Mutating a minibinder against a DUF952 protein

The target was a DUF952 domain-containing protein from Eubacterium.

Target sequence: MFIIHSLKESDWNECKDKKYYGDFSINKFGFIHCSEISTYQWVAPNFKNETEKMVLLVIDTDKLENKVVWEDLRNCGVKYPHIYGLLNISAVVDVVLHLWSDDKEWIVNEELLKYNNES

Starting binder sequence: QSAAQLHRIERTEKHAKRLAELKRQIGQIGSSEEKEAYIRSVRLALLGVDSFITYLLQYDKDGSEAMLEALERMADELEALLAEAQAR

Predicted starting complex, target first:
Amino acid sequence: MFIIHSLKESDWNECKDKKYYGDFSINKFGFIHCSEISTYQWVAPNFKNETEKMVLLVIDTDKLENKVVWEDLRNCGVKYPHIYGLLNISAVVDVVLHLWSDDKEWIVNEELLKYNNES
Amino acid sequence: QSAAQLHRIERTEKHAKRLAELKRQIGQIGSSEEKEAYIRSVRLALLGVDSFITYLLQYDKDGSEAMLEALERMADELEALLAEAQAR
């Protein structure tokens, strides 16, 4: 199945040619925060005033070297996928732009639609 | 950067104001419809605070330690309100 992770385009460009990503997240949280396309709507508003381009990594969980766990650690009513270890870059199957409307609302990039987890 | 810091401060104050409203409102729940609406409001507020904490820890490396502590306390208080409302 596919999950997504948002980061600055510059941060992606620094790590895309390496083997692993996420040293900061592991040191800070013990895991890498991800979402599904349907739950990213709750994350996206935090980036509303970022001046740098954001990208979304499309991650194939079948290619992950480390465990992924769907958790709701704060009892918010929404479970998020957390990767407990470094993200092996080989599990990233696509990189798409984080799109915004003229009103600064997140728009689902149509390139993500092929990664729908429904069969 | 100072514009981004002002925005983050404004967001933190907005969450604090919302928490204060929810703390006042819990004593005013009268019906099961009001209880359900209140629980939804607390969950949305908690989701907003939690996602903001995650954003700050991931992208704001300039020492937002006091802001993070305040937001973590707000999250704890929202969880407590949720538990109280569910018990009513």

Every structure here, and every gain, loss or tie in binding, was a computational estimate rather than a measurement.

The first mutant combined Y55R and Y59F in the binder's second helix. Tyr55 had rested against target Asn46 and Phe47 and hydrogen-bonded to Glu50, while Tyr59 had bonded to the target's Ser6 backbone and touched Leu7, Lys8 and Phe47. The mutant was predicted to bind less strongly than the start, which remained the incumbent, or best design so far. It could not be placed reliably, perhaps because both tyrosine hydroxyls were gone.

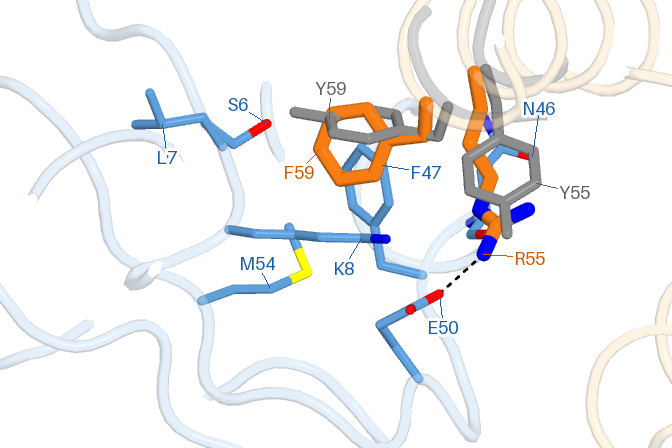
Y55R and Y59F near target Ser6, Phe47 and Glu50, with old side chains gray, new ones orange and target residues blue. In every panel, a dashed line is a polar contact in that particular model; only those that persist from model to model count as bonds in the text.

S32P and E65P changed positions in the second and third helices that had no lasting target contact. In the model, the pair seemed inconsequential for binding, and it was not kept. Neither proline engaged the target.

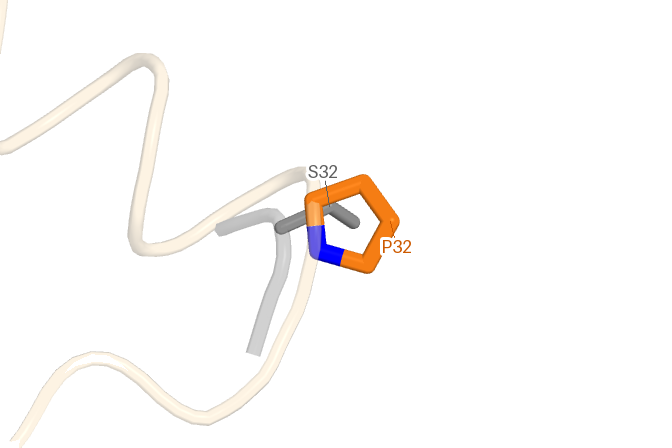
S32P, with no target residue close enough to draw.

Q58N shortened a second-helix glutamine that grazed target His5, Phe24, Phe29 and their neighbors. The computed call on binding was neutral, so Gln58 stayed. The asparagine also only brushed the surface, which probably explained the tie.

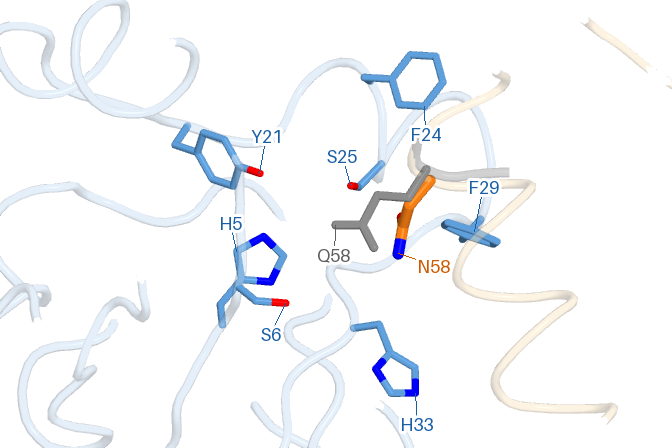
Q58N near target Phe24, Ser25, Phe29 and His33.

R43Q, L47V, F52Q and L57E all fell in the second helix. Arg43 had bonded to the target's Asn75 backbone, and Leu47 had nestled among target Trp42, Cys76, Val78 and Tyr80. Phe52 had skimmed target Asn46, and Leu57 had lain against target Lys28 and Phe29. With these mutations, predicted binding appeared diminished, and the incumbent stood. No dependable pose emerged, but valine may have been too short for Leu47's hydrophobic niche.

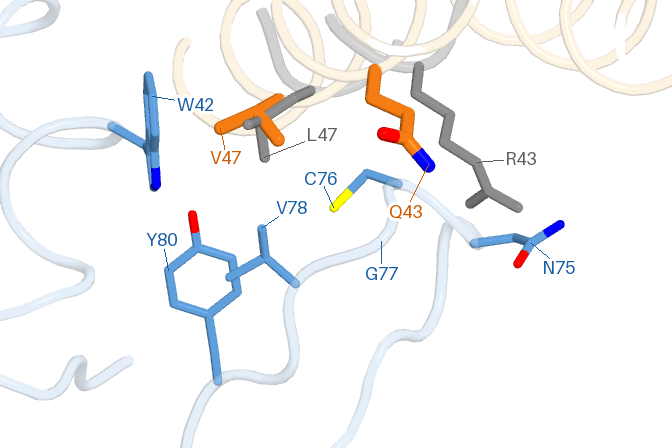
L47V and R43Q near target Trp42, Asn75, Cys76 and Tyr80.

L57Q replaced the leucine beside target Lys28 and Phe29, and K61I changed a loop residue with no steady partner. This mutant seemed, by prediction, to bind more strongly and became the incumbent. Gln57 kept the same neighbors and binder Gln58 settled onto target Phe29, although links from binder His7 to target Asn49 and binder Asp76 to target Arg74 disappeared. The contacts did not clearly explain the gain.

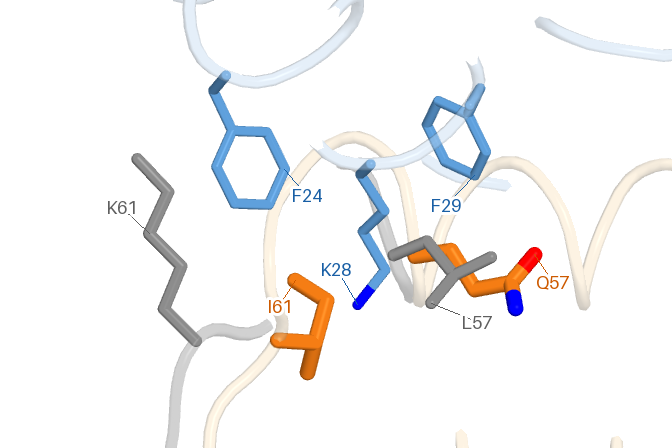
L57Q and K61I near target Phe24, Lys28 and Phe29.

Next came L46A, L47P, D50M and L82D. Alongside Leu47's niche, binder Leu46 and Asp50 had pressed on target Arg74 and Cys76, with Asp50 forming a salt bridge to the arginine. Third-helix Leu82 had grazed target Asn75. The set was modelled as strongly unfavorable to binding and was dropped. Its placement was uncertain; proline may have distorted the helix while methionine removed a charge pair.

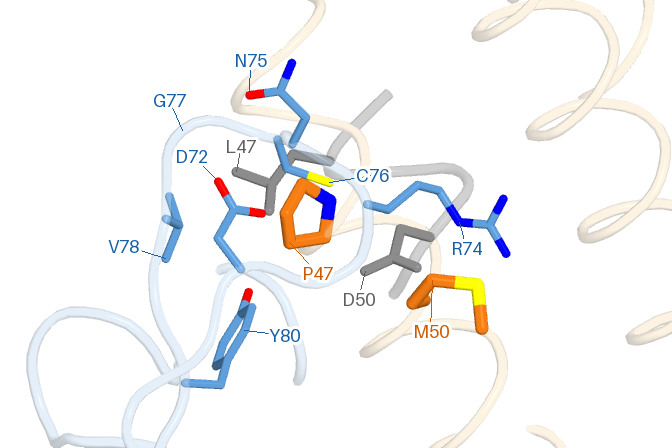
L47P and D50M, laid onto the incumbent's pose, near target Arg74, Cys76 and Tyr80.

Q58E put a negative charge on the residue now touching target Phe29. The computed verdict was favorable, and it was carried forward. Glu58 still touched Phe29, while binder Tyr59 and Glu79 lost packing against target Leu7 and Arg74, respectively. Glutamate and glutamine are similar in shape, so charge plausibly mattered, though no new salt bridge confirmed it.

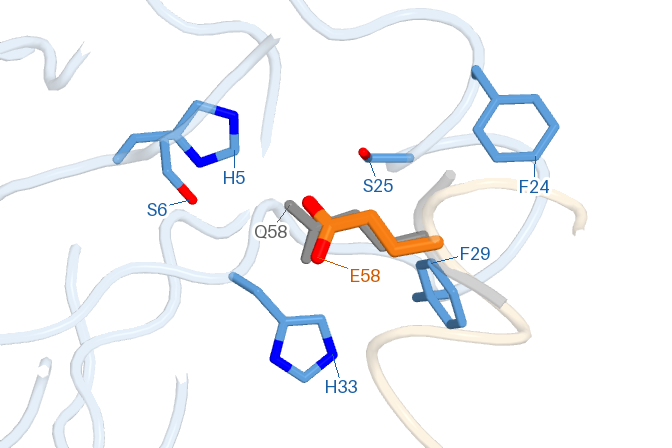
Q58E near target Phe24, Phe29 and His33.

T54I, Y55T and I61K altered the threonine against target His33, the tyrosine against target Asn46 and Phe47, and the unengaged loop position. In their presence, modelled binding appeared weaker, and they were discarded. Ile54 and Thr55 kept those partners, Thr55 added a hydrogen bond to Asn46, and Lys61 grazed target Phe24. Contacts were gained elsewhere too, leaving the decline unexplained, although threonine covers less surface than tyrosine.

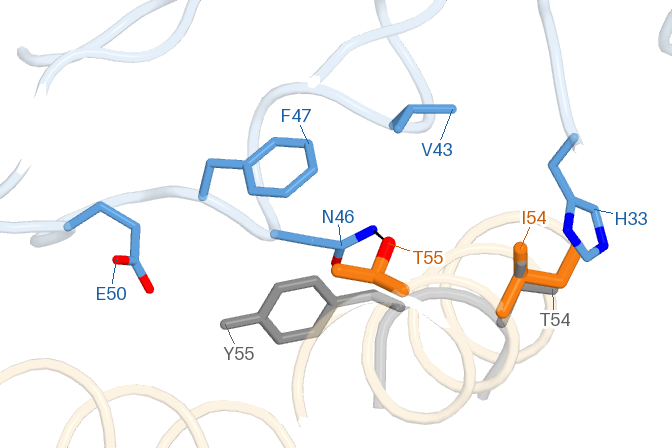
Y55T and T54I near target His33, Asn46 and Phe47.

R43I, D60E and L82F replaced the arginine bonded to target Asn75, a loop aspartate against target Phe24, and the leucine skimming Asn75. The mutant was expected to bind far less strongly than the incumbent, which stayed. Without a trustworthy pose, the cause remained open.

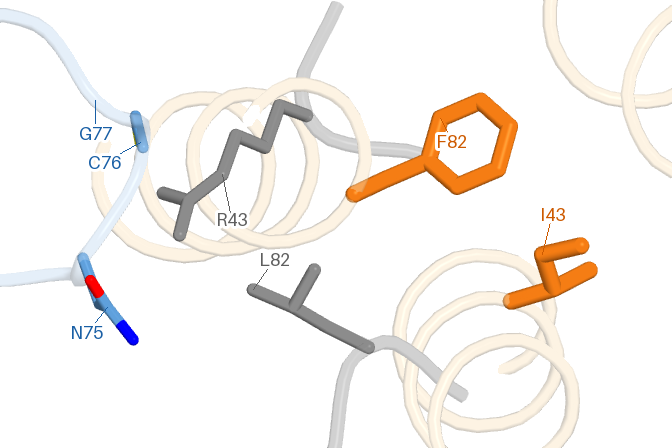
R43I and L82F, laid onto the incumbent's pose, near target Asn75, Cys76 and Gly77.

A4S, R11K, R43S and L44V spanned the first two helices. Ala4 had brushed target Lys48 through Glu50, Arg11 had engaged target Pro45 and Asn46, and Arg43 and Leu44 had met target Asn75 and Trp42, respectively. The combination seemed unfavorable to predicted binding and was left behind. Ser4 bonded to the target's Asn49 backbone and Val44 still reached Trp42, but Lys11 kept only its hydrogen bond and Ser43 lost the Asn75 bond. Those losses may have outweighed the gain.

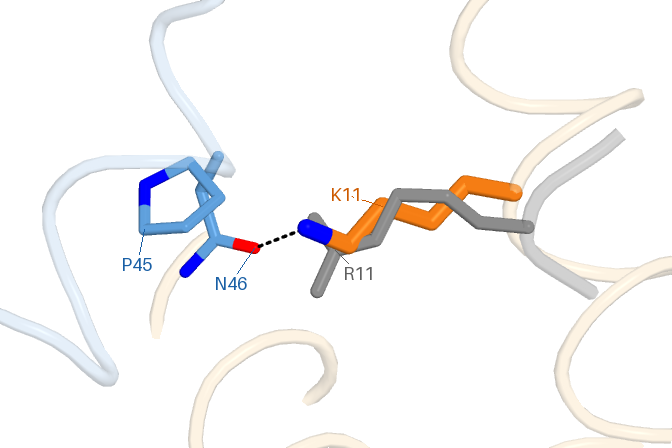
R11K beside target Pro45 and Asn46.

R11F, R43D, D50F and E79T replaced the same two arginines, along with acids that formed salt bridges to target Arg74. The computed call was strongly unfavorable, and the incumbent held. No reliable complex emerged, but depriving Arg74 of acidic partners was a plausible contributor.

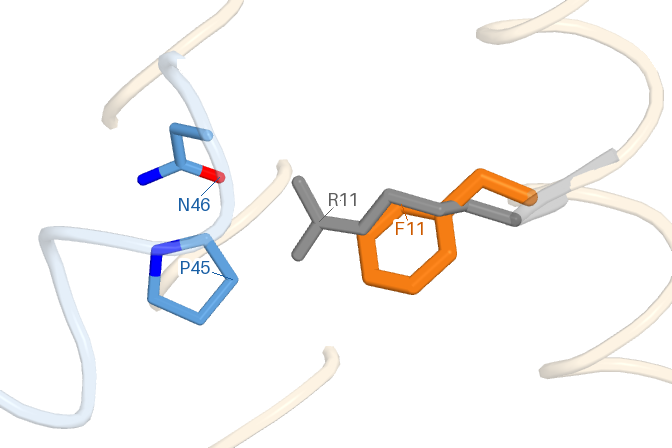
R11F, laid onto the incumbent's pose, beside target Pro45 and Asn46.

H7N, S32P, R43Q and S51P followed. His7 had touched target Lys48, Ser32 had no partner, and Arg43 had bonded to target Asn75. Ser51 had hydrogen-bonded to the target's Asn46 and Trp42 backbone. With these mutations, predicted binding appeared enhanced, and all four entered the incumbent. Asn7 stayed on Lys48, Pro32 remained unengaged and Gln43 leaned on target Cys76. Pro51 sat against target Trp42 and Val43 and retained the backbone bond to Asn46. Its compact ring may have suited that nonpolar patch, though its contribution was not isolated.

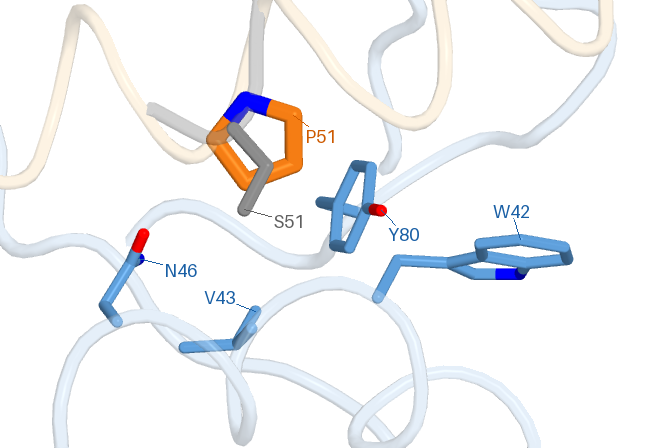
S51P among target Trp42, Val43, Asn46 and Tyr80.

A3P, F52Q and Q57L changed a first-helix alanine against target Asn49, the phenylalanine grazing target Asn46, and the glutamine on target Phe29. The mutant seemed to bind more strongly in the model and became the incumbent. Pro3 added a backbone hydrogen bond to Asn49, Leu57 reached target Lys28 as well as Phe29, and Gln52 stayed peripheral. Binder Asp50 also regained its bridge to target Arg74, so several small improvements may have added up.

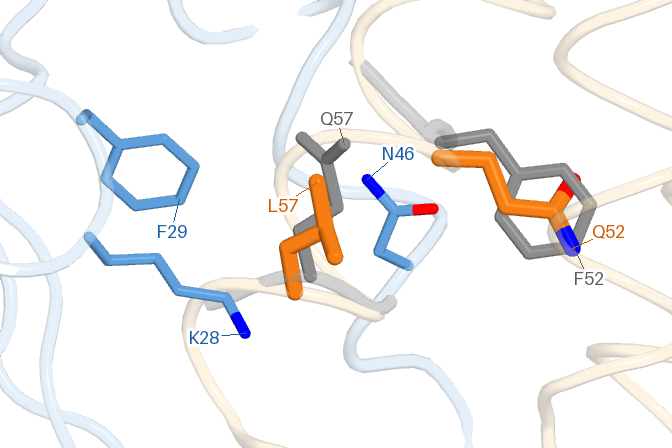
Q57L and F52Q near target Lys28, Phe29 and Asn46.

P51I and E72F replaced the proline on target Trp42 and a third-helix glutamate paired with target Arg74. Together they were computed to be very unfavorable to binding and were rejected. Ile51 touched target Trp42 and Val43 but lost the backbone bond to Asn46. Phe72 hardly reached Arg74, and binder Asp76 lost its bridge too. Either disruption could have been responsible.

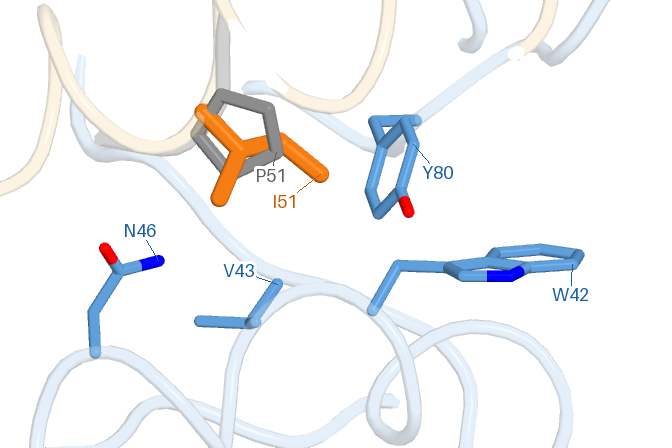
P51I among target Trp42, Val43, Asn46 and Tyr80.

Q43L, P51S, E58D and Y59E changed residues resting on target Cys76, Trp42, Phe29 and Phe47, respectively. The predicted effect was neutral, so the incumbent remained. Leu43 kept Cys76, Ser51 recovered its original hydrogen bonds, and Asp58 bonded to target His33. Glu59 held Phe47 but gave up target Ser6, Lys8 and Met54. Gains and losses may have cancelled.

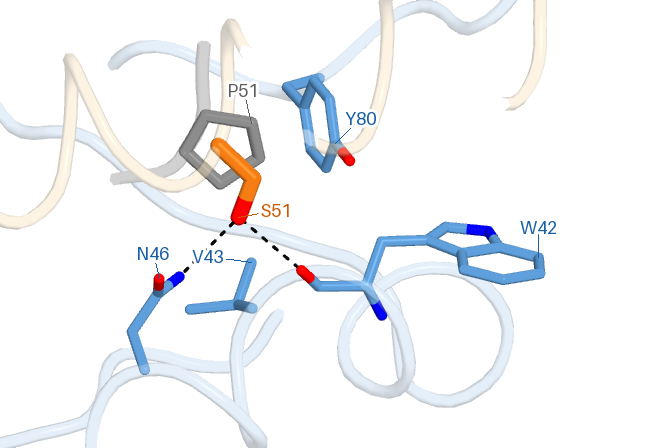
P51S among target Trp42, Val43, Asn46 and Tyr80.

A4Y, I61K and D76E altered the alanine near target Asn49 and Glu50, the loop isoleucine, and a third-helix aspartate bridged to target Arg74. In their presence, modelled binding appeared greatly diminished, and none was kept. Tyr4 pressed on Asn49 and Glu50, while binder Arg8 and Tyr55 lost their bonds to Glu50. Neither Lys61 nor Glu76 held the target, suggesting that charge alone was insufficient at position 76.

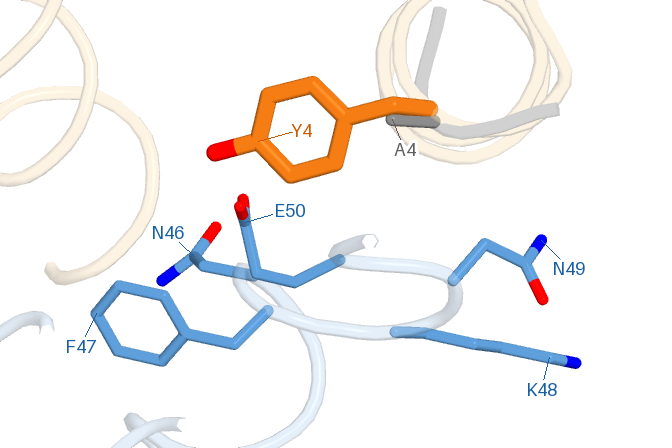
A4Y near target Phe47, Asn49 and Glu50.

L44F, L46V, D50R and L82I changed the leucines by target Trp42, Cys76 and Asn75, plus an aspartate paired with target Arg74. The mutant was predicted to bind far less strongly and was set aside. Its pose was unresolved, but an arginine facing Arg74 would likely have been repelled.

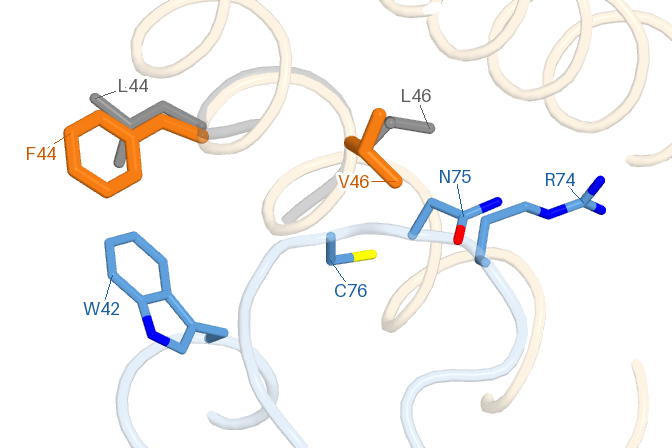
L44F and L46V, laid onto the incumbent's pose, near target Trp42, Arg74 and Cys76.

A4Y alone enlarged the alanine that skimmed target Lys48, Asn49 and Glu50. It seemed unfavorable to computed binding, and Ala4 stayed. Tyr4 touched target Phe47 and bonded to Glu50, but binder Arg8 and Tyr55 again lost that glutamate, and binder Pro3 lost its bond to Asn49. The ring apparently displaced better interactions. The steeper fall in the earlier triple mutant therefore probably involved I61K, D76E or both.

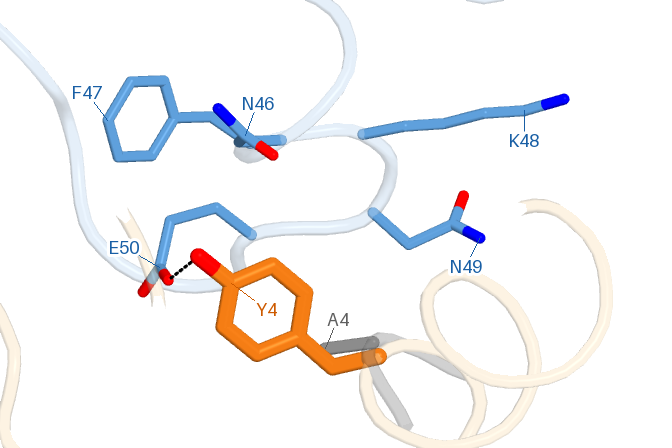
A4Y near target Phe47, Lys48, Asn49 and Glu50.

The best design carried A3P, H7N, S32P, R43Q, S51P, F52Q, Q58E and K61I. It was predicted to bind far better than the start, with a confidently modelled interface.

Final binder sequence: QSPAQLNRIERTEKHAKRLAELKRQIGQIGSPEEKEAYIRSVQLALLGVDPQITYLLEYDIDGSEAMLEALERMADELEALLAEAQAR

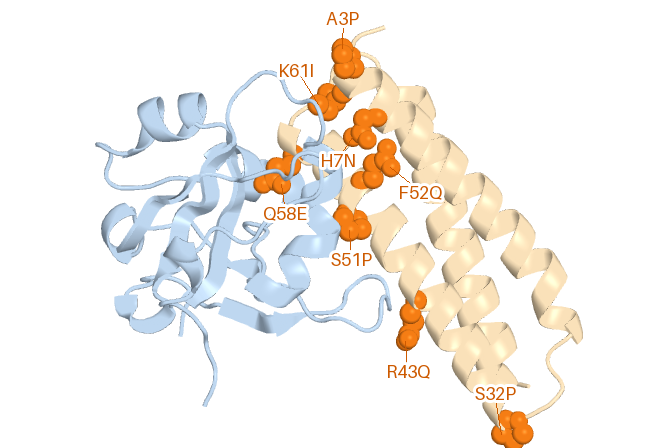
The final complex, with the target pale blue, the binder pale orange and side chains that differ from the start as orange spheres.

The predictions favored an interface carried by the binder's second helix. Leucines at 44, 46 and 47 covered the patch formed by target Trp42, Cys76 and Val78, and a compact proline or serine at 51 preserved the backbone bond to target Asn46. Tyr55 and Tyr59 lay on target Phe47, although Tyr59 was replaceable in one combination. Leucine or glutamine at 57 met target Phe29, as did glutamate at 58, the only gain traced to a single mutation.

Around that core, the predictions favored binder Asp50, Glu72, Asp76 and Glu79 surrounding target Arg74, and a first helix with Pro3 against target Asn49, Arg8 paired with target Glu50, and Arg11 on target Pro45. They argued against a bulky residue at binder position 4. Less certainly, because the mutations came in groups, they also argued against removing the acids around Arg74, replacing Leu47 or Tyr55, or returning lysine to position 61.